Interviewer: A phenylalanine on one of the target's strands lies amid the site, with both helices of a 92-residue minibinder against it. The target is the protein with UniProt accession Q8LAR0.

Its sequence is: FNDGLLPNGDFELGPRHSDMKGTQVINITAIPNWELSGFVEYIPSGHKQGDMILVVPKGAFAVRLGNEASIKQKISVKKGSYYSITFSAARTCAQDERLNVSVAPHHAVMPIQTVYSSSGWDLYSWAFKAQSDYADIVIHNPGVEEDPACGPLIDGVAMRALFPPRPTNKNILKNGGFEEGPWVLPNISSGVLIPPNSIDDHSPLPGWMVESLKAVKYIDSDHFSVPQGRRAVELVAGKESAVAQVVRTIPGKTYVLSFSVGDASNACAGSMIVEAFAGKDTIKVPYESKGKGGFKRSSLRFVAVSSRTRVMFYSTFYAMRNDDFSSLCGPVIDDVKLLSARRP

The binder starts as: SKVTIRIEITVPDPETAEKIAEELKEFIEWLAELLGLEVEIEVEVRGDTVIVTIKIKGDPEEVEYLVKLLEMWLEEFAKKLGGRVEVEVERE

The two are predicted to dock like this:
């Protein structure tokens, strides 16, 4: 396995005419490298779908998953290793469209929402630990609508090997720079949604859990302003946006949590407040964003009361970008360090 | 509206050229049927090069859409094959 698009993950190798009825694919193996079930369409970019003209994010074609439709590909993996899946999706008719992404026995249901980018397309991500030497990756629309074609478009299915981060002698917090994370498609500037998750094995952002009700956004320095390195997290979930990590601490010992708070240079202006937690200790960090990049450092000194300390970053910032008035945006967190303090 | 498109695809080897010639013709026929367009397609294979000549007749808006879609798609298609593509369009 090599990181990047799955074989024919951008669907630019299409079915034969004899396997089509209009846009509907009627043979379960007609799309190279994919096994299909249910109502599946092969959609040219710009094709009219009711009231919509759908432009695909890469190349010329995408796949639409109608009633109970799925696509599946078997990929060789290393048993016991971690992998992230990234894919683009857009809804085409129902407000409550969703996709179920699975590598048995685990799965996640991902609501397809319109509040994260004005294009209607977002990058979704999920992760799994390989249970054998291969993974059957399935993307499935569990919906059933009166119009059997109704369902999300999918494009750009990619996979990346994840390497579990380790703490260092100085920084006991894992992946504090966010440099380990899901595959970022090179020609898509929307960032990658990291979904809410309940266990580490399914977090595409190793070491971190998304503890808000909605996703946060993984951003790259090629398309956004980031405080340090090549990656950061934008807390975009609106009413609640939170990422957390539990770290091992020594009760009675003093630590300093330090971090950057900024904006992604994506026209997200406003008075932001990021609240950082270490157990019950907290600091509120105001940041006046002009939406043009920039950051400031802040820190929280605390005494650990447990062998396990939960570190969390939290924002309630709720605004749309000033350049499209339809995409949620929020403060950026990066360069997170947790260091033991010297004794006086 | 009438448009003639000439597509020249060069691939790394002649076996690949022979294989894609029929696939490309069938795929373009599908797009034309989908858009309600009349097409005449001639395909010629010369070694490692596939030459496709398409004469398209129909609604001007749909003809232009097909031309743009093919231009966009053929660039990606040729890349996946390790080849290159040239497209010439003559509008009447």
């Amino acid at each position: 396995f090599n990181d990047g698009l799955l074989p024919n993950g951008d669907f630019e190798l299409g079915p034969r005419h004899s396997d089509m009825k209009g846009t509907q694919v009627i043979n379960i193996t007609a799309i190279p490298n994919w096994e299909l079930s249910g109502f599946v369409e092969y959609i040219p970019s710009g094709h009219k779908q009711g009231d919509m003209i759908l432009v695909v994010p890469k190349g010329a074609f995408a796949v639409r998953l109608g009633n109970e439709a799925s696509i599946k590909q078997k990929i060789s993996v290393k048993k016991g290793s971690y992998y992230s899946i990234t894919f683009s999706a857009a809804r085409t008719c129902a407000q409550d469209e969703r996709l179920n992404v699975s590598v048995a026995p685990h799965h996640a249901v991902m609501p397809i929402q319109t509040v994260y980018s004005s294009s209607g397309w977002d990058l979704y991500s999920w992760a799994f630990k390989a249970q054998s030497d291969y993974a059957d990756i399935v993307i499935h629309n569990p919906g059933v609508e009166e119009d059997p074609a109704c369902g999300p478009l999918i494009d750009g299915v990619a996979m990346r090997a994840l390497f579990p981060p380790r703490p260092t002698n100085k920084n006991i917090l894992k992946n504090g720079g966010f440099e380990e994370g899901p595959w970022v498609l090179p020609n898509i500037s929307s960032g990658v949604l990291i979904p809410p998750n309940s266990i580490d094995d399914h977090s595409p952002l190793p070491g971190w859990m998304v503890e808000s009700l909605k996703a946060v956004k993984y951003i790259d320095s090629d398309h956004f302003s980031v405080p340090q390195g090549r990656r950061a997290v934008e807390l975009v979930a609106g009413k609640e946006s939170a990422v957390a990590q539990v770290v091992r601490t020594i009760p009675g010992k003093t630590y300093v949590l330090s971090f950057s708070v900024g904006d992604a240079s994506n026209a997200c202006a406003g008075s932001m407040i990021v609240e950082a937690f270490a157990g019950k200790d907290t600091i509120k960090v105001p940041y006046e964003s002009k939406g043009k990049g920039g950051f400031k450092r802040s820190s929280l000194r605390f005494v650990a009361v447990s062998s396990r300390t939960r570190v969390m970053f939290y924002s309630t910032f709720y605004a749309m970008r000033n350049d499209d008035f339809s995409s949620l945006c929020g403060p950026v967190i990066d360069d997170v360090k947790l260091l033991s303090a010297r004794r006086p | 509206s009438k448009v003639t498109i000439r597509i020249e695809i060069t691939v790394p080897d002649p076996e690949t050229a022979e294989k894609i010639a029929e696939e490309l013709k069938e795929f373009i026929e599908w797009l034309a049927e989908l858009l309600g367009l009349e097409v005449e397609i001639e395909v010629e294979v010369r070694g490692d090069t596939v030459i496709v000549t398409i004469k398209i007749k129909g609604d001007p808006e749909e003809v232009e859409y097909l031309v743009k879609l093919l231009e966009m798609w053929l660039e990606e298609f040729a890349k996946k094959l390790g080849g290159r593509v040239e497209v010439e369009v003559e509008r009447e």

What holds them together?

Designer: Every structure and outcome here is a model's prediction, untested by experiment. That phenylalanine, target F61, meets binder F27, W30 and L31 from helix 1 and W73 from helix 2. Around this hydrophobic core, binder E33 hydrogen-bonds to target H17, while binder E76 and K80 form salt bridges with target K58 and D10, respectively.

Interviewer: The first round makes I20W and F77L in the binder. What happens?

Designer: Predicted binding is stronger, and both edits enter the parent sequence. On helix 1, I20 has no steady target contact, whereas the larger W20 reaches target L13. On helix 2, F77 rests against that same leucine, but L77 only grazes it. Tryptophan's broad ring may cover it better, though this round cannot separate the edits.

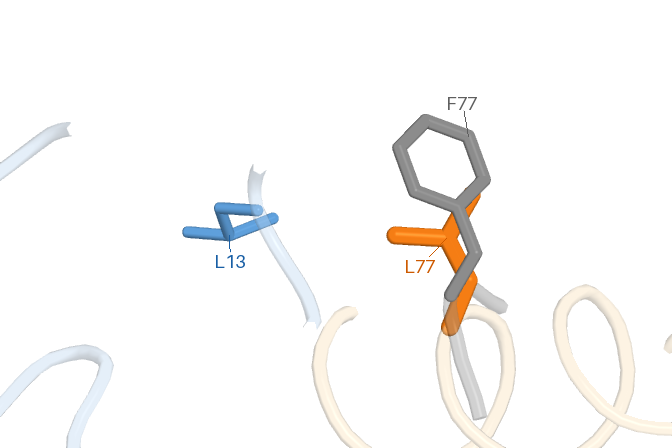
Binder F77L beside target L13, with the old side chain gray, the new one orange and the target blue. Here and below, any dashes link polar atoms that lie close in one sampled model; some don't hold up in repeat predictions, and the text doesn't count them.

Interviewer: What about K19E with W20I?

Designer: The pair underperforms in silico and is dropped. Binder position 19, on helix 1, makes no lasting contact with either charge. Isoleucine at 20 loses target L13, the likelier cause, even though binder W30 picks up target T23.

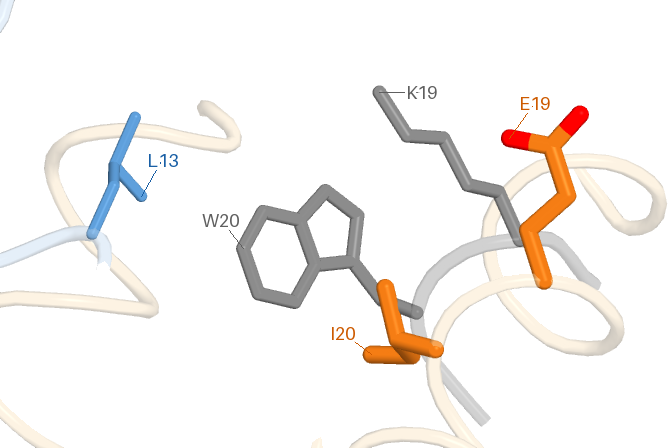
Binder edits W20I and K19E, with target L13.

Interviewer: And W20I with E62Y?

Designer: Predicted binding is reduced, so the parent sequence stands. Neither glutamate nor tyrosine at 62, on helix 2, engages the target. The contact with target L13 disappears again, which points toward W20I.

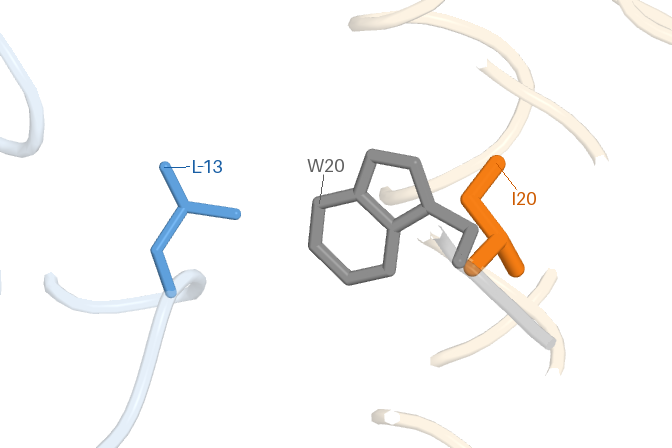
Binder edit W20I, with target L13.

Interviewer: How does W20M fare alone?

Designer: It is less likely to bind, by the model, and W20 stays. Methionine is long and hydrophobic, yet it fails to settle against target L13. A large, rigid ring seems better able to span that gap.

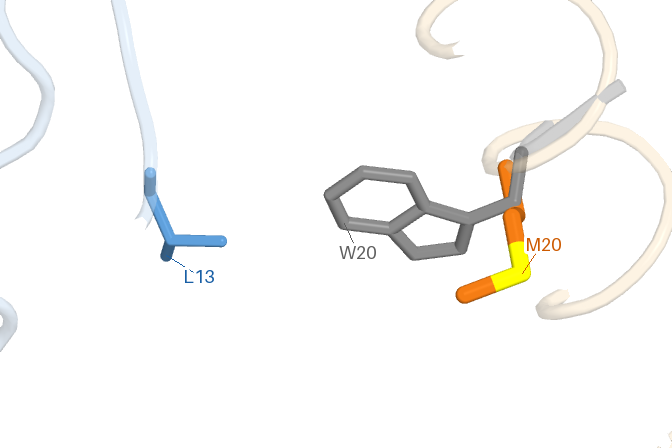
Binder edit W20M, with target L13.

Interviewer: What comes of W20I with E33Q?

Designer: Predicted binding is far weaker, and neither edit is kept. I20 again misses target L13, while Q33 on helix 1 retains glutamate's hydrogen bond to target H17. The contacts don't explain the larger drop. A charged partner may suit that histidine better, but E33Q is not isolated here.

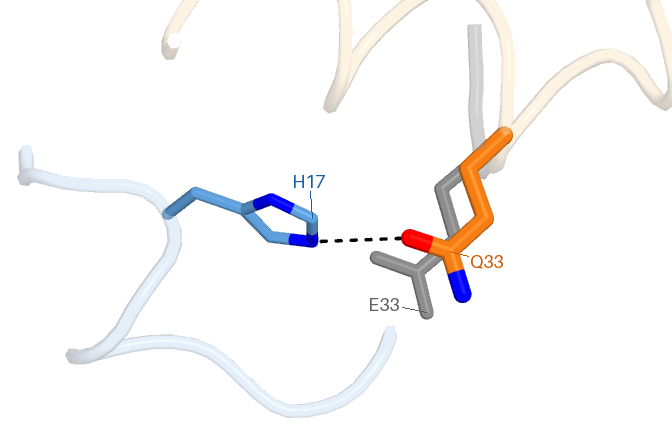
Binder edit E33Q, with target H17.

Interviewer: The next round pairs E26D with M72L. What is the result?

Designer: It outperforms the parent sequence in silico, and both edits carry forward. On helix 1, E26 only brushes target R16 and H17. The shorter D26 lies against H17 and hydrogen-bonds to its backbone, so its length may place the carboxylate better. On helix 2, L72 covers target G59 and A60, as methionine does. Binder F27 also gains target G14, while binder W30 loses target F61. Either edit could contribute.

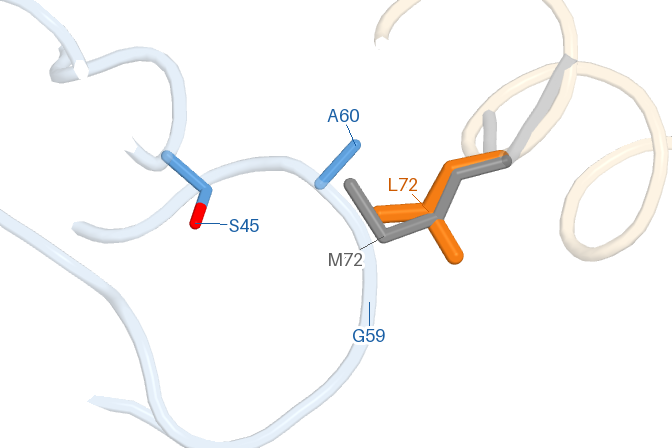
Binder edit M72L, with target S45, G59 and A60.

Interviewer: What about W20L, D26E and L72M together?

Designer: Predicted binding is greatly reduced, and all are discarded. L20 falls short of target L13. E26 trades the backbone bond at target H17 for a salt bridge to target R16, and M72 keeps leucine's contacts. Salt bridges appear elsewhere too, but they apparently cannot offset the losses, which include some packing by binder L31, L34 and Y65.

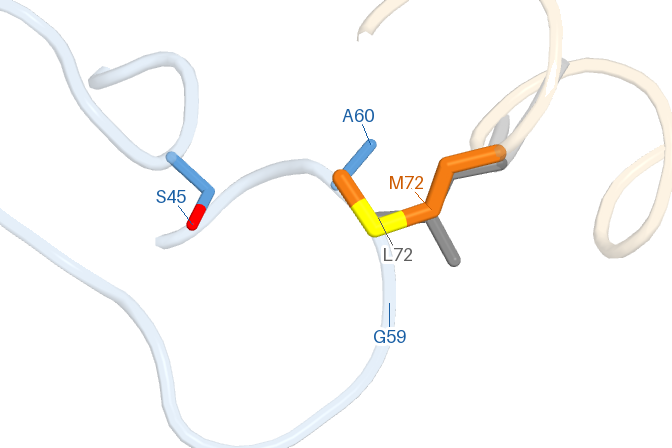
Binder edit L72M, with target S45, G59 and A60.

Interviewer: And W20Y with D26E and L72M?

Designer: That design is much less likely to bind, by the model, so the parent sequence holds. Y20 has no stable hold on target L13, suggesting that an aromatic ring alone is not enough. E26 merely skims target R16 and H17, while M72 still meets target G59 and A60. The loss cannot be pinned on one edit.

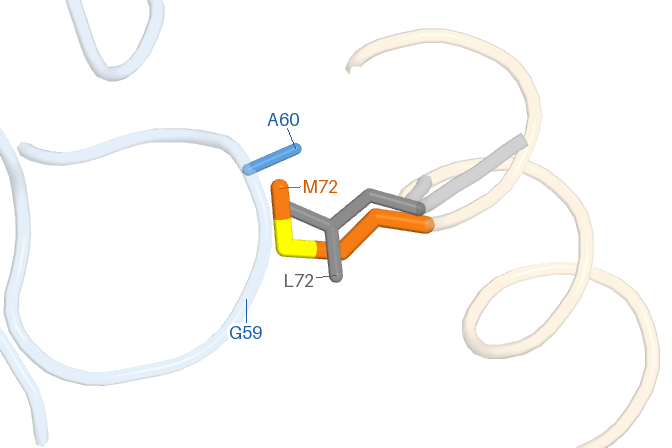
Binder edit L72M, with target G59 and A60.

Interviewer: What does L34Y do?

Designer: Predicted binding is essentially unchanged, and L34 stays. This helix 1 leucine touches target G22, T23, P44 and H47. Tyrosine gives up G22, keeps the rest and adds a hydrogen bond to H47. Neighboring contacts shift both ways, so gains and losses may cancel.

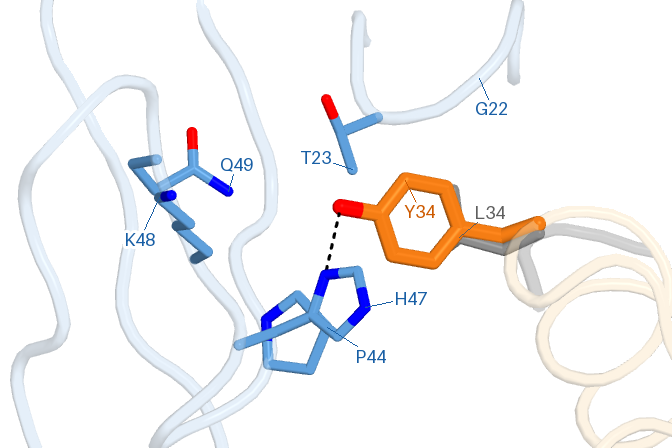
Binder edit L34Y, with target G22, T23, P44, H47, K48 and Q49.

Interviewer: How about D26E with K79A?

Designer: Predicted binding is weaker, and both are dropped. E26 forms a salt bridge with target R16 but loses the bond to the backbone of target H17. Binder position 79, on helix 2, has no steady contact either way. That makes D26E the likelier cause, perhaps because a bridge between two flexible side chains is worth less than a backbone anchor.

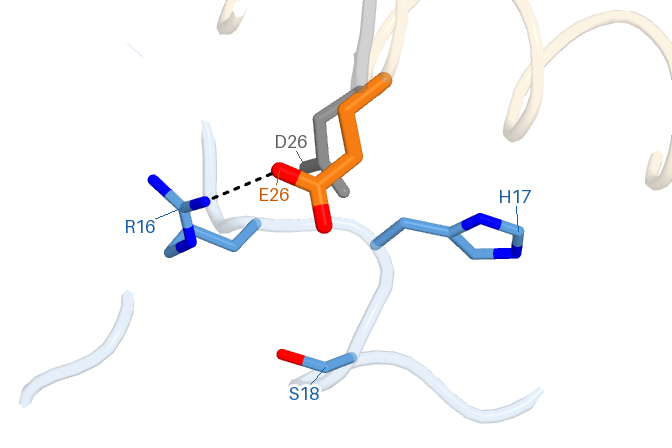
Binder edit D26E, with target R16, H17 and S18.

Interviewer: What follows from W20I, D26E and L72W?

Designer: The combination underperforms by a wide margin in silico and is set aside. I20 loses target L13, and E26 again exchanges the backbone bond at target H17 for a bridge to target R16. Despite its bulk, W72 finds no partners beyond target G59 and A60. Losing both helix 1 contacts plausibly adds up.

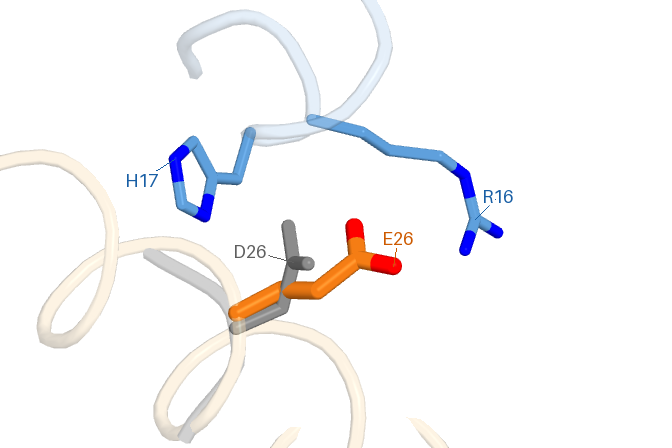
Binder edit D26E, with target R16 and H17.

Interviewer: And F27L alone?

Designer: Predicted binding is slightly improved, so L27 joins the parent sequence. F27 touches target G14, Y42 and F61, while leucine keeps only F61. However, binder W30 gains target T23 and F61, and binder D26 gains target R16, although binder L31 and L34 lose some packing. The smaller side chain may let its neighbors settle better.

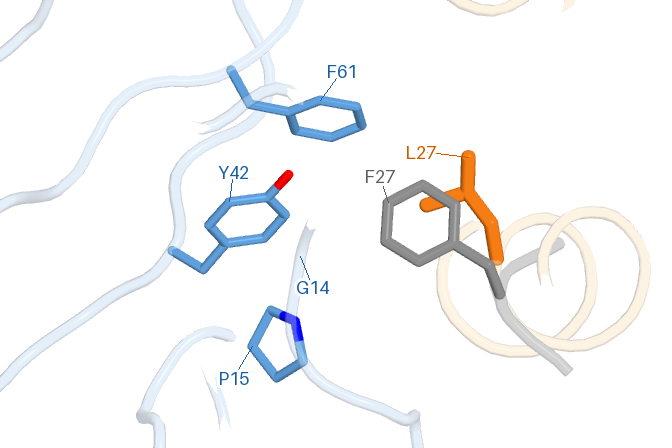
Binder edit F27L, with target G14, P15, Y42 and F61.

Interviewer: What happens with E23Y?

Designer: It is about as likely to bind, by the model, and is not adopted. Binder E23, on helix 1, grazes target L13, whereas tyrosine hydrogen-bonds to the backbone of target G14. Losses elsewhere, including binder W30's contact with target F61, may offset that bond.

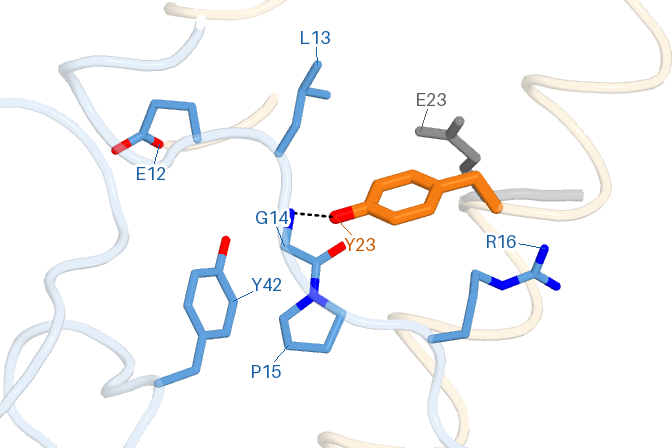
Binder edit E23Y, with target E12, L13, G14, P15, R16 and Y42.

Interviewer: And E23Y alongside V67I and K79A?

Designer: They perform about level with the parent sequence in silico, and none is kept. Y23 again bonds to target G14 as binder W30 loses target F61. Positions 67 and 79 on helix 2 make no steady target contact before or after. K79A seems tolerated, which supports suspecting D26E in their earlier pairing.

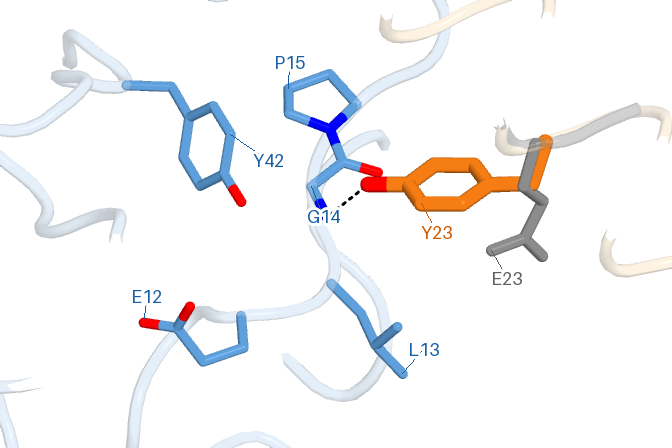
Binder edit E23Y, with target E12, L13, G14, P15 and Y42.

Interviewer: What about L37V with L77M?

Designer: Predicted binding is about the same, so the parent sequence remains. Binder position 37, in a loop, engages nothing on the target either way. M77 reaches target L13, which L77 no longer touches, but binder W20 loses its own contact there. The two side chains may compete for one small surface.

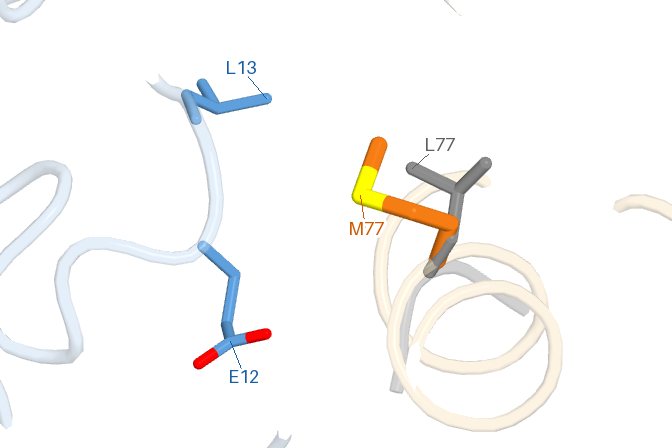
Binder edit L77M, with target E12 and L13.

Interviewer: Which design comes out best overall?

Designer: The one carrying I20W, E26D, F27L, M72L and F77L. Its predicted binding is far stronger than the starting design's, and the model is confident in its interface.

Its sequence is: SKVTIRIEITVPDPETAEKWAEELKDLIEWLAELLGLEVEIEVEVRGDTVIVTIKIKGDPEEVEYLVKLLELWLEELAKKLGGRVEVEVERE

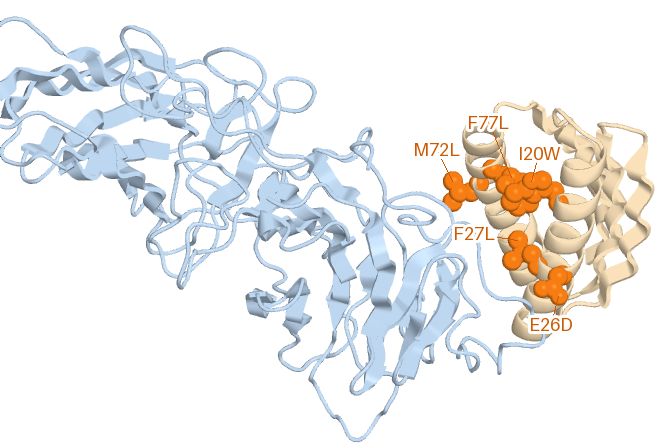
The whole final complex, with the target pale blue, the binder pale orange and side chains that differ from the start as orange spheres.

Interviewer: So what does this target want from a binder?

Designer: The predictions favor a hydrophobic core over target P44, A60 and F61, supplied by binder L27, W30, L31, L69 and W73, with L34 and L72 alongside. Around it, binder Y65 bonds to the target's backbone, and binder E76 and K80 pair with opposite charges. Many of these are never varied, so their roles rest on modelled contacts alone.

Among the edited binder positions, the predictions favor tryptophan at 20 to reach target L13, aspartate at 26 for the backbone of target H17 and, slightly, leucine at 27. Keeping glutamate at 33 looks prudent. They discourage smaller side chains at 20 and the longer glutamate at 26, and they show no net reward for the hydrogen bonds that tyrosine adds at 23 or 34.